Interviewer: How does a nanobody cover a site where oily and aromatic side chains lie among charges and exposed backbone? That is the problem posed by this MmcQ/YjbR family DNA-binding protein from Nocardia.

The target sequence: MPIFKVAGKLFLTLPEEETSMAVRCPIVDRDELVLAEPAKFWIADHEANNPWVRVRLAALDDREELTAIVTDSWRLAAPRALLEDAGS

The starting nanobody: EVQLVESGGGLVQPGGSLRLSCAASGRDFFIVDVGWFRQAPGKGRELVASILFEVGETYYPDSVEGRFTISRDNAKRMVYLQMNSLRAEDTAVYYCAALVLLPSRTLREYWGQGTQVTVSS

Designer: It has to bury nonpolar surface without stranding polar groups. Every structure and effect on binding here is computed by a predictive model, not measured. Numbering runs sequentially along each chain, with no antibody scheme. Mutations are always in the binder, and each variant is compared with the incumbent, the best design so far.

Interviewer: Take Ala97 to Asn with Leu107 to Ile, both in CDR3.

Designer: That variant is much less likely to bind, by the model. Leu107 originally rests against target Leu14, Met21 and Leu57 and forms a backbone hydrogen bond with Glu18, while Ala97 grazes target Ile3. The variant has no reliable placement, and neither mutation can be singled out.

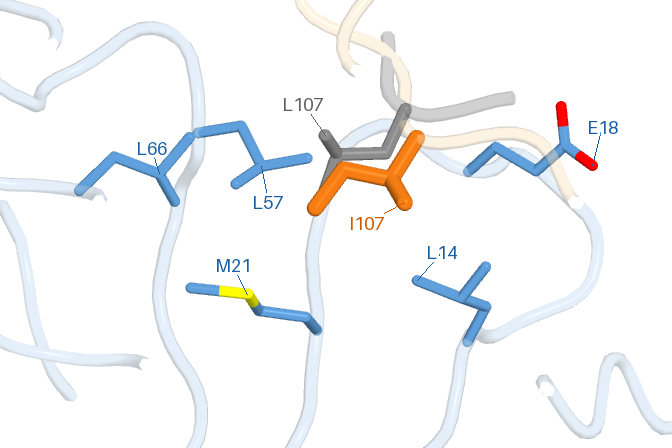
Leu107 to Ile near target Leu14, Glu18, Met21 and Leu57, with the old side chain gray, the new one orange and target residues blue. Here and below, any dashes link polar atoms that lie close in one sampled model; a bond that most other predictions lack is treated as absent in the text.

Interviewer: What about Phe30 to Ile in CDR1, with Arg105 to Met in CDR3?

Designer: The model rates binding less likely. Phe30 lies against target Arg63 and Leu66, and Arg105 hydrogen-bonds to the target backbone at Leu57, Ala58 and Leu60. The pair removes a ring and a hydrogen-bond donor, but the resulting pose is too uncertain to show which matters.

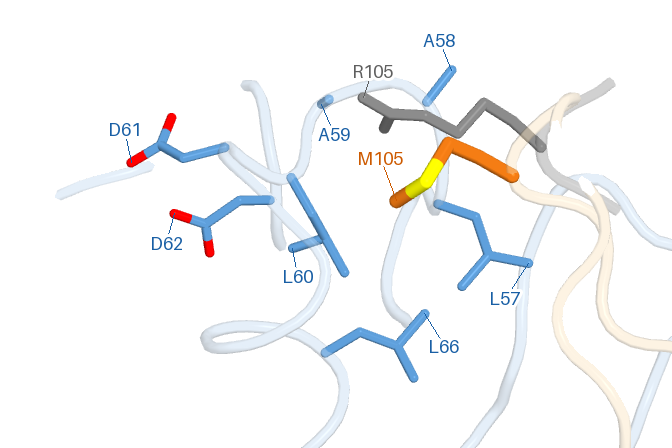
Arg105 to Met beside target Leu57, Ala58 and Leu60.

Interviewer: And Asp33 to Gly, in CDR1?

Designer: Predicted binding is about unchanged. Aspartate only brushes target Ile3 and Phe11, and glycine makes no lasting contact, so the carboxylate apparently contributes little.

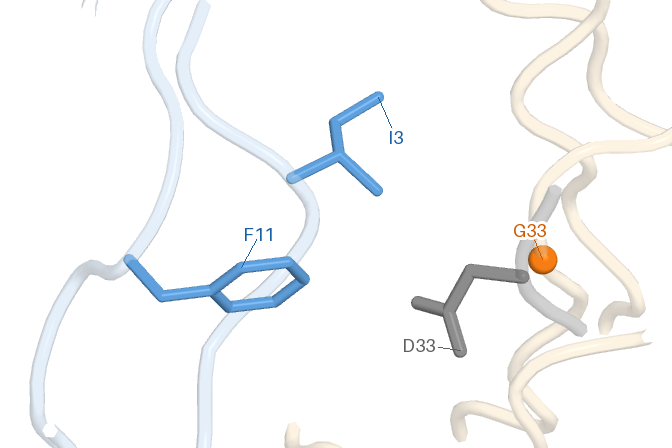
Asp33 to Gly near target Ile3 and Phe11.

Interviewer: How does Leu101 to Ile fare, in CDR3?

Designer: It is about as likely to bind, by the model. Leucine touches target Leu66, and isoleucine also reaches Arg63 and Thr67. But the pose shifts: binder Asp33 gains target Trp74, while binder Val32 loses target Val70. Gains and losses may cancel.

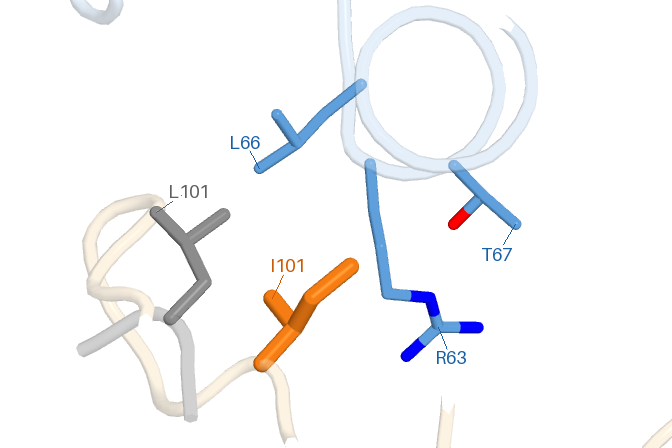
Leu101 to Ile with target Arg63, Leu66 and Thr67.

Interviewer: Suppose Tyr59 to Ile, in CDR2, comes with Leu107 to Met.

Designer: The prediction hardly moves. Position 59 trades target Val6 and Ala7 for Trp74 and keeps Leu82. Met107 swaps target Met21 for Leu66, retaining Leu14, Leu57 and the Glu18 backbone bond. Both stay hydrophobic, which may explain the tolerance.

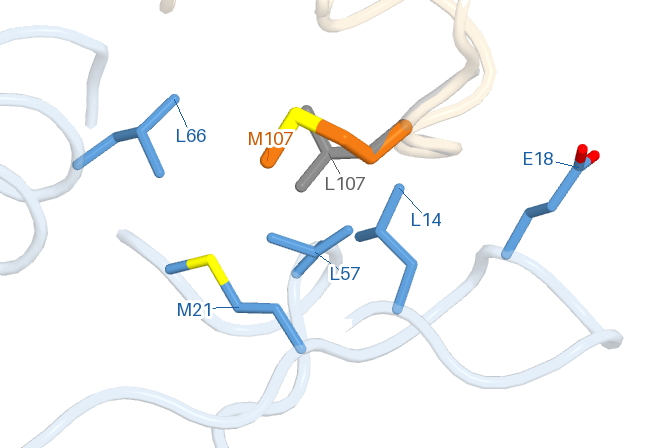
Leu107 to Met among target Leu14, Glu18, Met21, Leu57 and Leu66.

Interviewer: What does Thr58 to Val do, in CDR2?

Designer: It leaves the modelled chance of binding similar. Threonine skims target Trp74 and Leu82, whereas valine meets Asp85 and Ala86. Those lie near the target's chain end, where contact perhaps adds little.

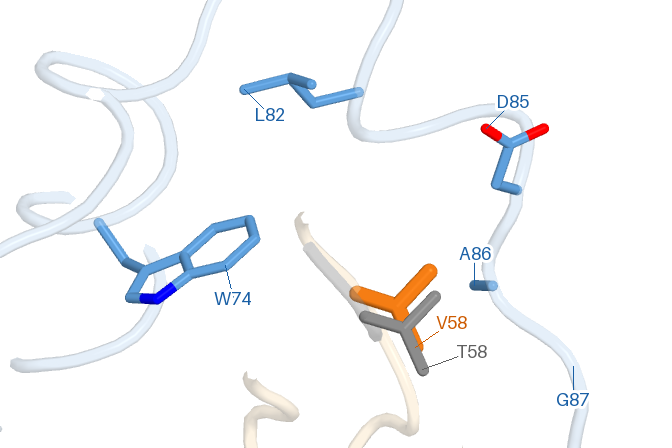
Thr58 to Val near target Trp74, Leu82, Asp85 and Ala86.

Interviewer: Consider Thr106 to His with Leu107 to Val, in CDR3.

Designer: Binding becomes far less likely, by the model. Thr106 normally sits against target Glu18 and Thr19, but this variant finds no dependable pose. Valine is shorter than leucine and branches next to the backbone, so it may fit poorly, though histidine could also be responsible.

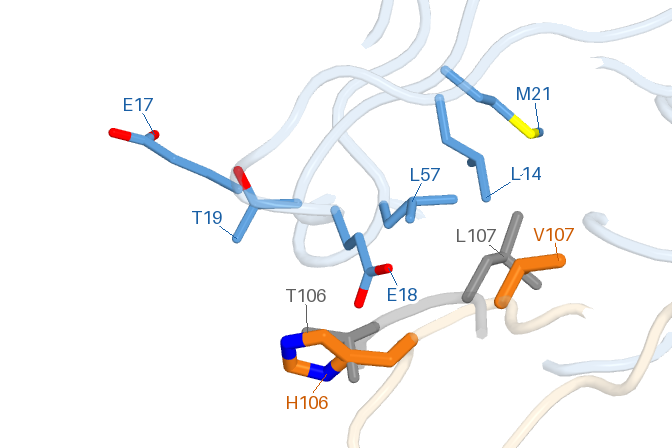
Thr106 to His and Leu107 to Val beside target Leu14, Glu18, Thr19 and Met21.

Interviewer: What happens with Asp33 to Tyr?

Designer: This variant is more likely to bind, by the model, and becomes the incumbent. Where aspartate made only glancing contact, tyrosine nestles against target Phe4, Phe11 and Trp74 and hydrogen-bonds to the Ile3 backbone. A ring with a polar tip plausibly suits this aromatic patch, even though binder Glu57 loses its contact with Trp74.

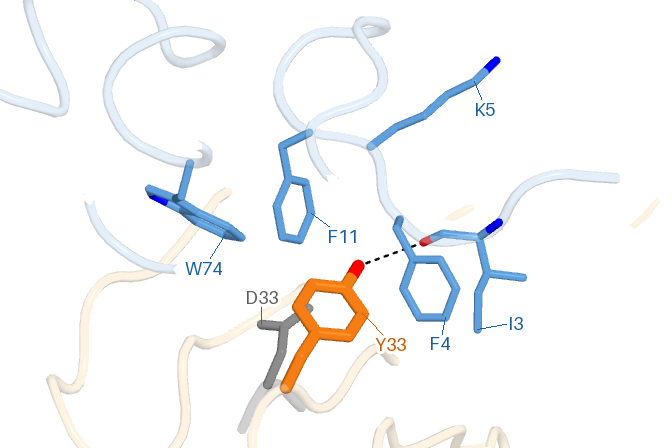
Asp33 to Tyr with target Ile3, Phe4, Phe11 and Trp74.

Interviewer: And Thr106 to Asn?

Designer: The model sees no real difference. Both small polar side chains touch target Glu18, so the threonine seems replaceable.

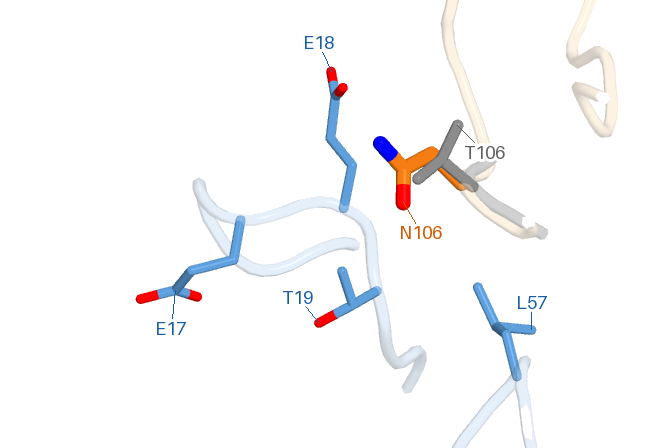
Thr106 to Asn beside target Glu18 and Thr19.

Interviewer: What if Tyr33 to Asp is combined with Arg105 to Gly?

Designer: By the model, that is less likely to bind. Position 33 gives up its aromatic packing and hydrogen bond, and glycine loses arginine's bonds to the target backbone. Undoing the tyrosine could account for the drop, so glycine's share is unclear.

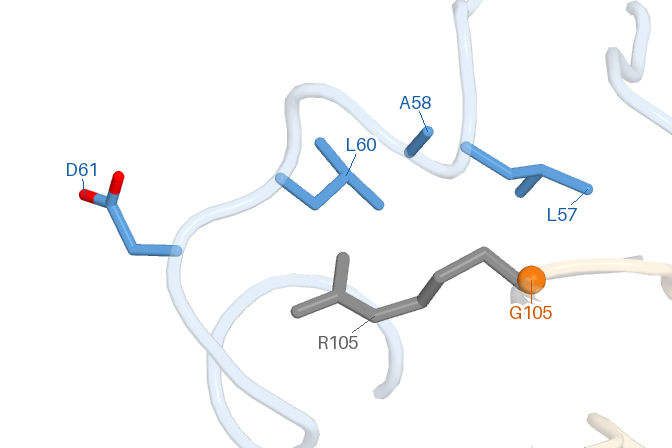
Arg105 to Gly near target Leu57, Ala58 and Leu60.

Interviewer: How about Leu101 to Phe?

Designer: The predicted likelihood of binding rises, and this is the new incumbent. Both residues contact target Leu66, so the partners alone don't explain it. The broader ring may cover that helix surface better than leucine or isoleucine.

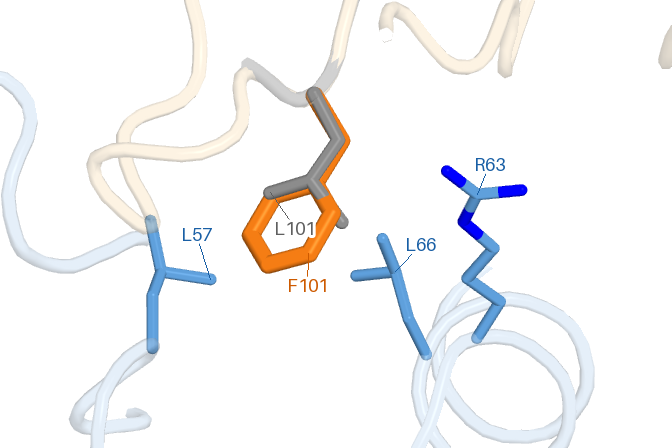
Leu101 to Phe with target Leu57, Arg63 and Leu66.

Interviewer: What follows from Arg108 to Lys, in CDR3?

Designer: Binding is about equally likely in the model. Lysine stays against target Glu18 but loses arginine's salt bridge, which suggests that pairing is dispensable.

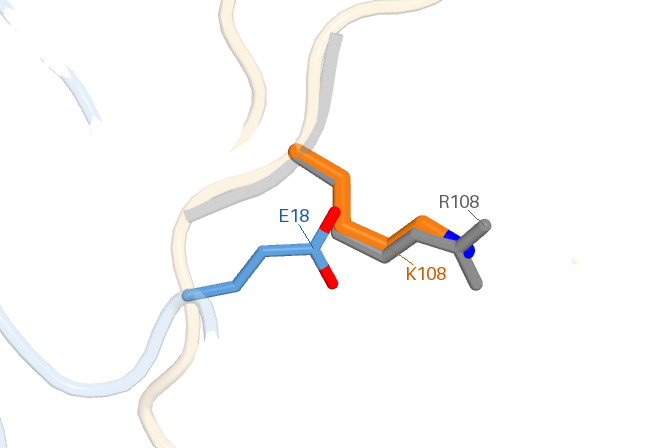
Arg108 to Lys beside target Glu18.

Interviewer: And Tyr59 to Ile by itself?

Designer: The modelled outcome is level with the incumbent. Isoleucine keeps target Val6 and Trp74, and exchanges Ala7 for Ala78 and Leu82. This nonpolar patch seems to accept a ring or an aliphatic group.

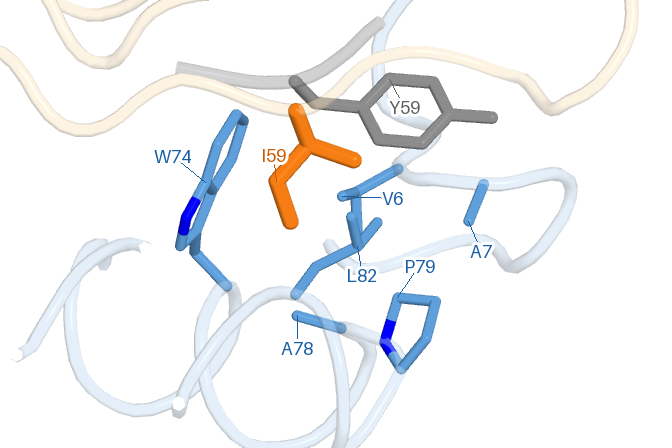
Tyr59 to Ile among target Val6, Ala7, Trp74, Ala78 and Leu82.

Interviewer: What about Arg105 to Tyr?

Designer: It is neither more nor less likely to bind, by the model. The hydrogen bonds to the target backbone disappear, and the ring lies against Leu57 and Ala58. Packing may compensate, or those bonds may be worth little.

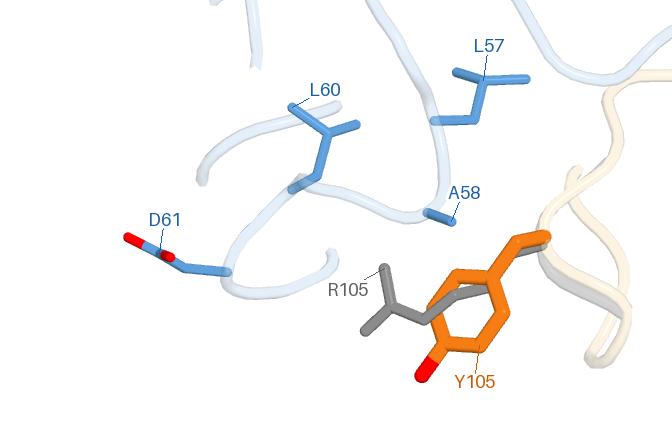
Arg105 to Tyr beside target Leu57, Ala58 and Leu60.

Interviewer: Take Tyr33 to Leu with Arg105 to Ile.

Designer: Together they leave predicted binding much the same. Leu33 keeps target Ile3 and Phe11 but loses Phe4, Trp74 and the hydrogen bond, while Ile105 rests on target Leu57 and Ala58. Hydrophobic bulk may be much of what position 33 needs, although the second mutation could mask a cost.

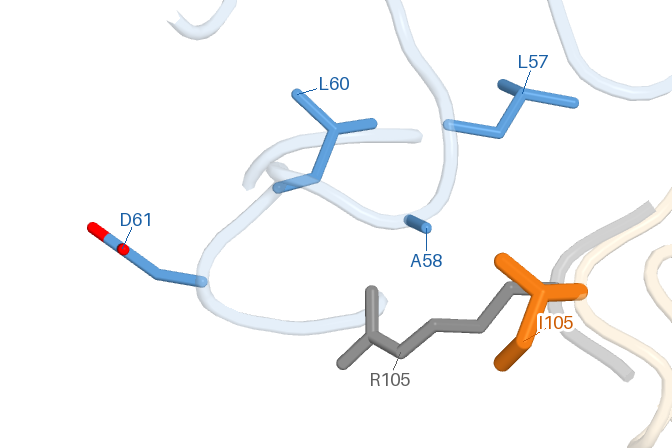
Arg105 to Ile near target Leu57, Ala58 and Leu60.

Interviewer: What does Leu99 to Lys do, in CDR3?

Designer: The model makes it much less likely to bind. Leucine sits against target Phe4, Leu12 and Leu14, and lysine keeps Phe4 and Leu14 but loses Leu12. The probable cost is moving a charge out of water into oily surroundings.

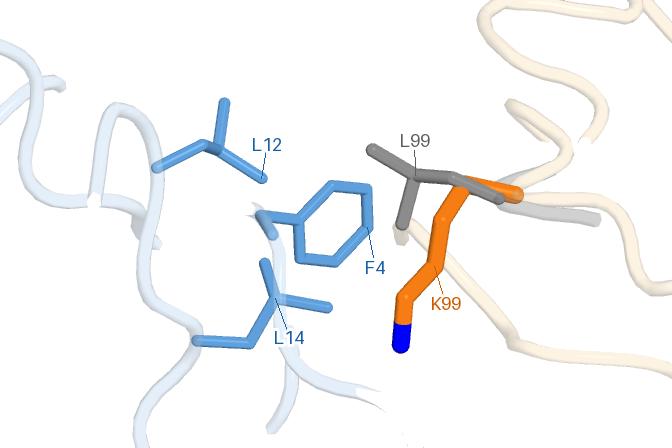
Leu99 to Lys with target Phe4, Leu12 and Leu14.

Interviewer: And Leu52 to Gly in CDR2, with Glu109 to Leu in CDR3?

Designer: The pair is more likely to bind, by the model, and takes over as incumbent. Glycine gives up leucine's contacts with target Thr71 and Trp74. Glu109 only grazes target Ile3 and Phe4 by this stage, whereas Leu109 presses against Ile3. Binder Tyr33 moves its hydrogen bond from Ile3 to Trp74, and binder Glu57 loses its salt bridge to target Arg75. Better nonpolar matching or extra room around Trp74 could be responsible, but neither mutation is isolated.

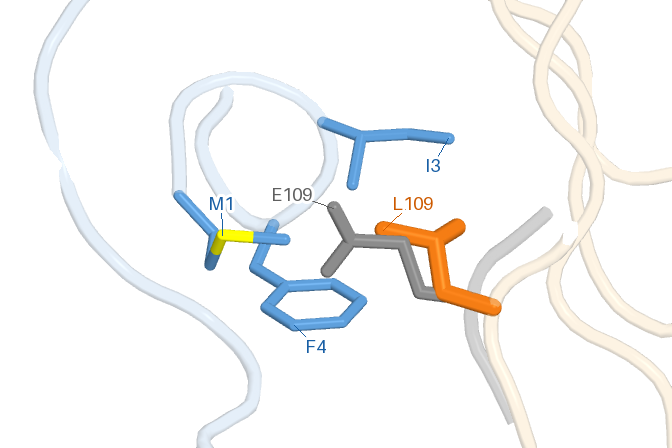
Glu109 to Leu beside target Met1, Ile3 and Phe4.

Interviewer: What about Leu107 to Ile alone?

Designer: Its modelled chance of binding falls, so the incumbent stays. Isoleucine keeps target Leu14, Leu57 and the Glu18 backbone bond but loses Met21. The methionine variant also loses Met21 without a drop, so branching next to the backbone is the likelier problem. That fits the earlier isoleucine and valine variants too.

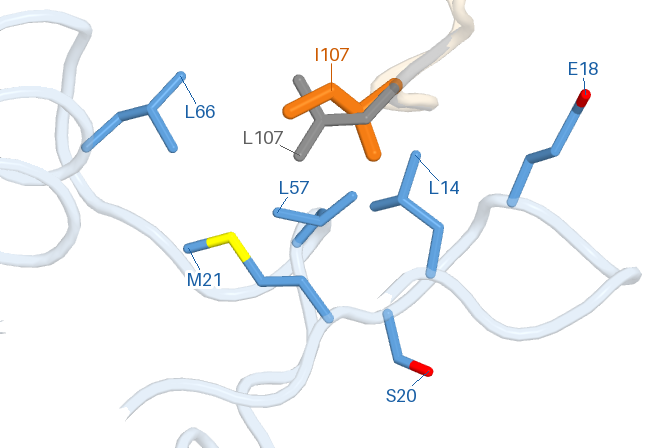
Leu107 to Ile among target Leu14, Glu18, Met21 and Leu57.

Interviewer: Which design comes out best overall?

Designer: The one carrying Asp33 to Tyr, Leu52 to Gly, Leu101 to Phe and Glu109 to Leu. By the model, it is far more likely to bind than the start, and its interface is confidently predicted.

Its sequence: EVQLVESGGGLVQPGGSLRLSCAASGRDFFIVYVGWFRQAPGKGRELVASIGFEVGETYYPDSVEGRFTISRDNAKRMVYLQMNSLRAEDTAVYYCAALVFLPSRTLRLYWGQGTQVTVSS

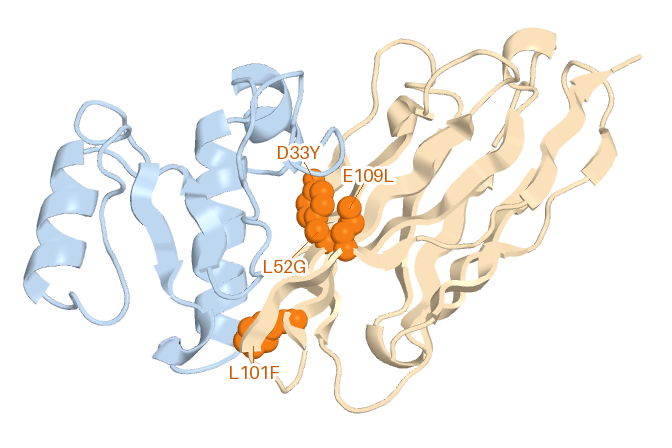
The final complex, with the target pale blue, the binder pale orange and side chains that differ from the start as orange spheres.

Interviewer: So what does this target want from a binder?

Designer: The predictions favor hydrophobic side chains of suitable shape. They favor a bulky residue such as tyrosine at binder position 33, facing target Ile3, Phe11 and Trp74, and phenylalanine at 101, over target Leu66. Leucine suits 99, by target Phe4, and leucine or possibly methionine suits 107, by target Leu14 and Leu57, with its backbone bonded to Glu18. Gly52 and Leu109 are supported only as a pair.

Binder positions 58, 59, 105, 106 and 108 each tolerate a substitution, even where a hydrogen bond or salt bridge is lost. What the predictions disfavor is a charge like lysine's at 99 and side chains that branch next to the backbone at 107.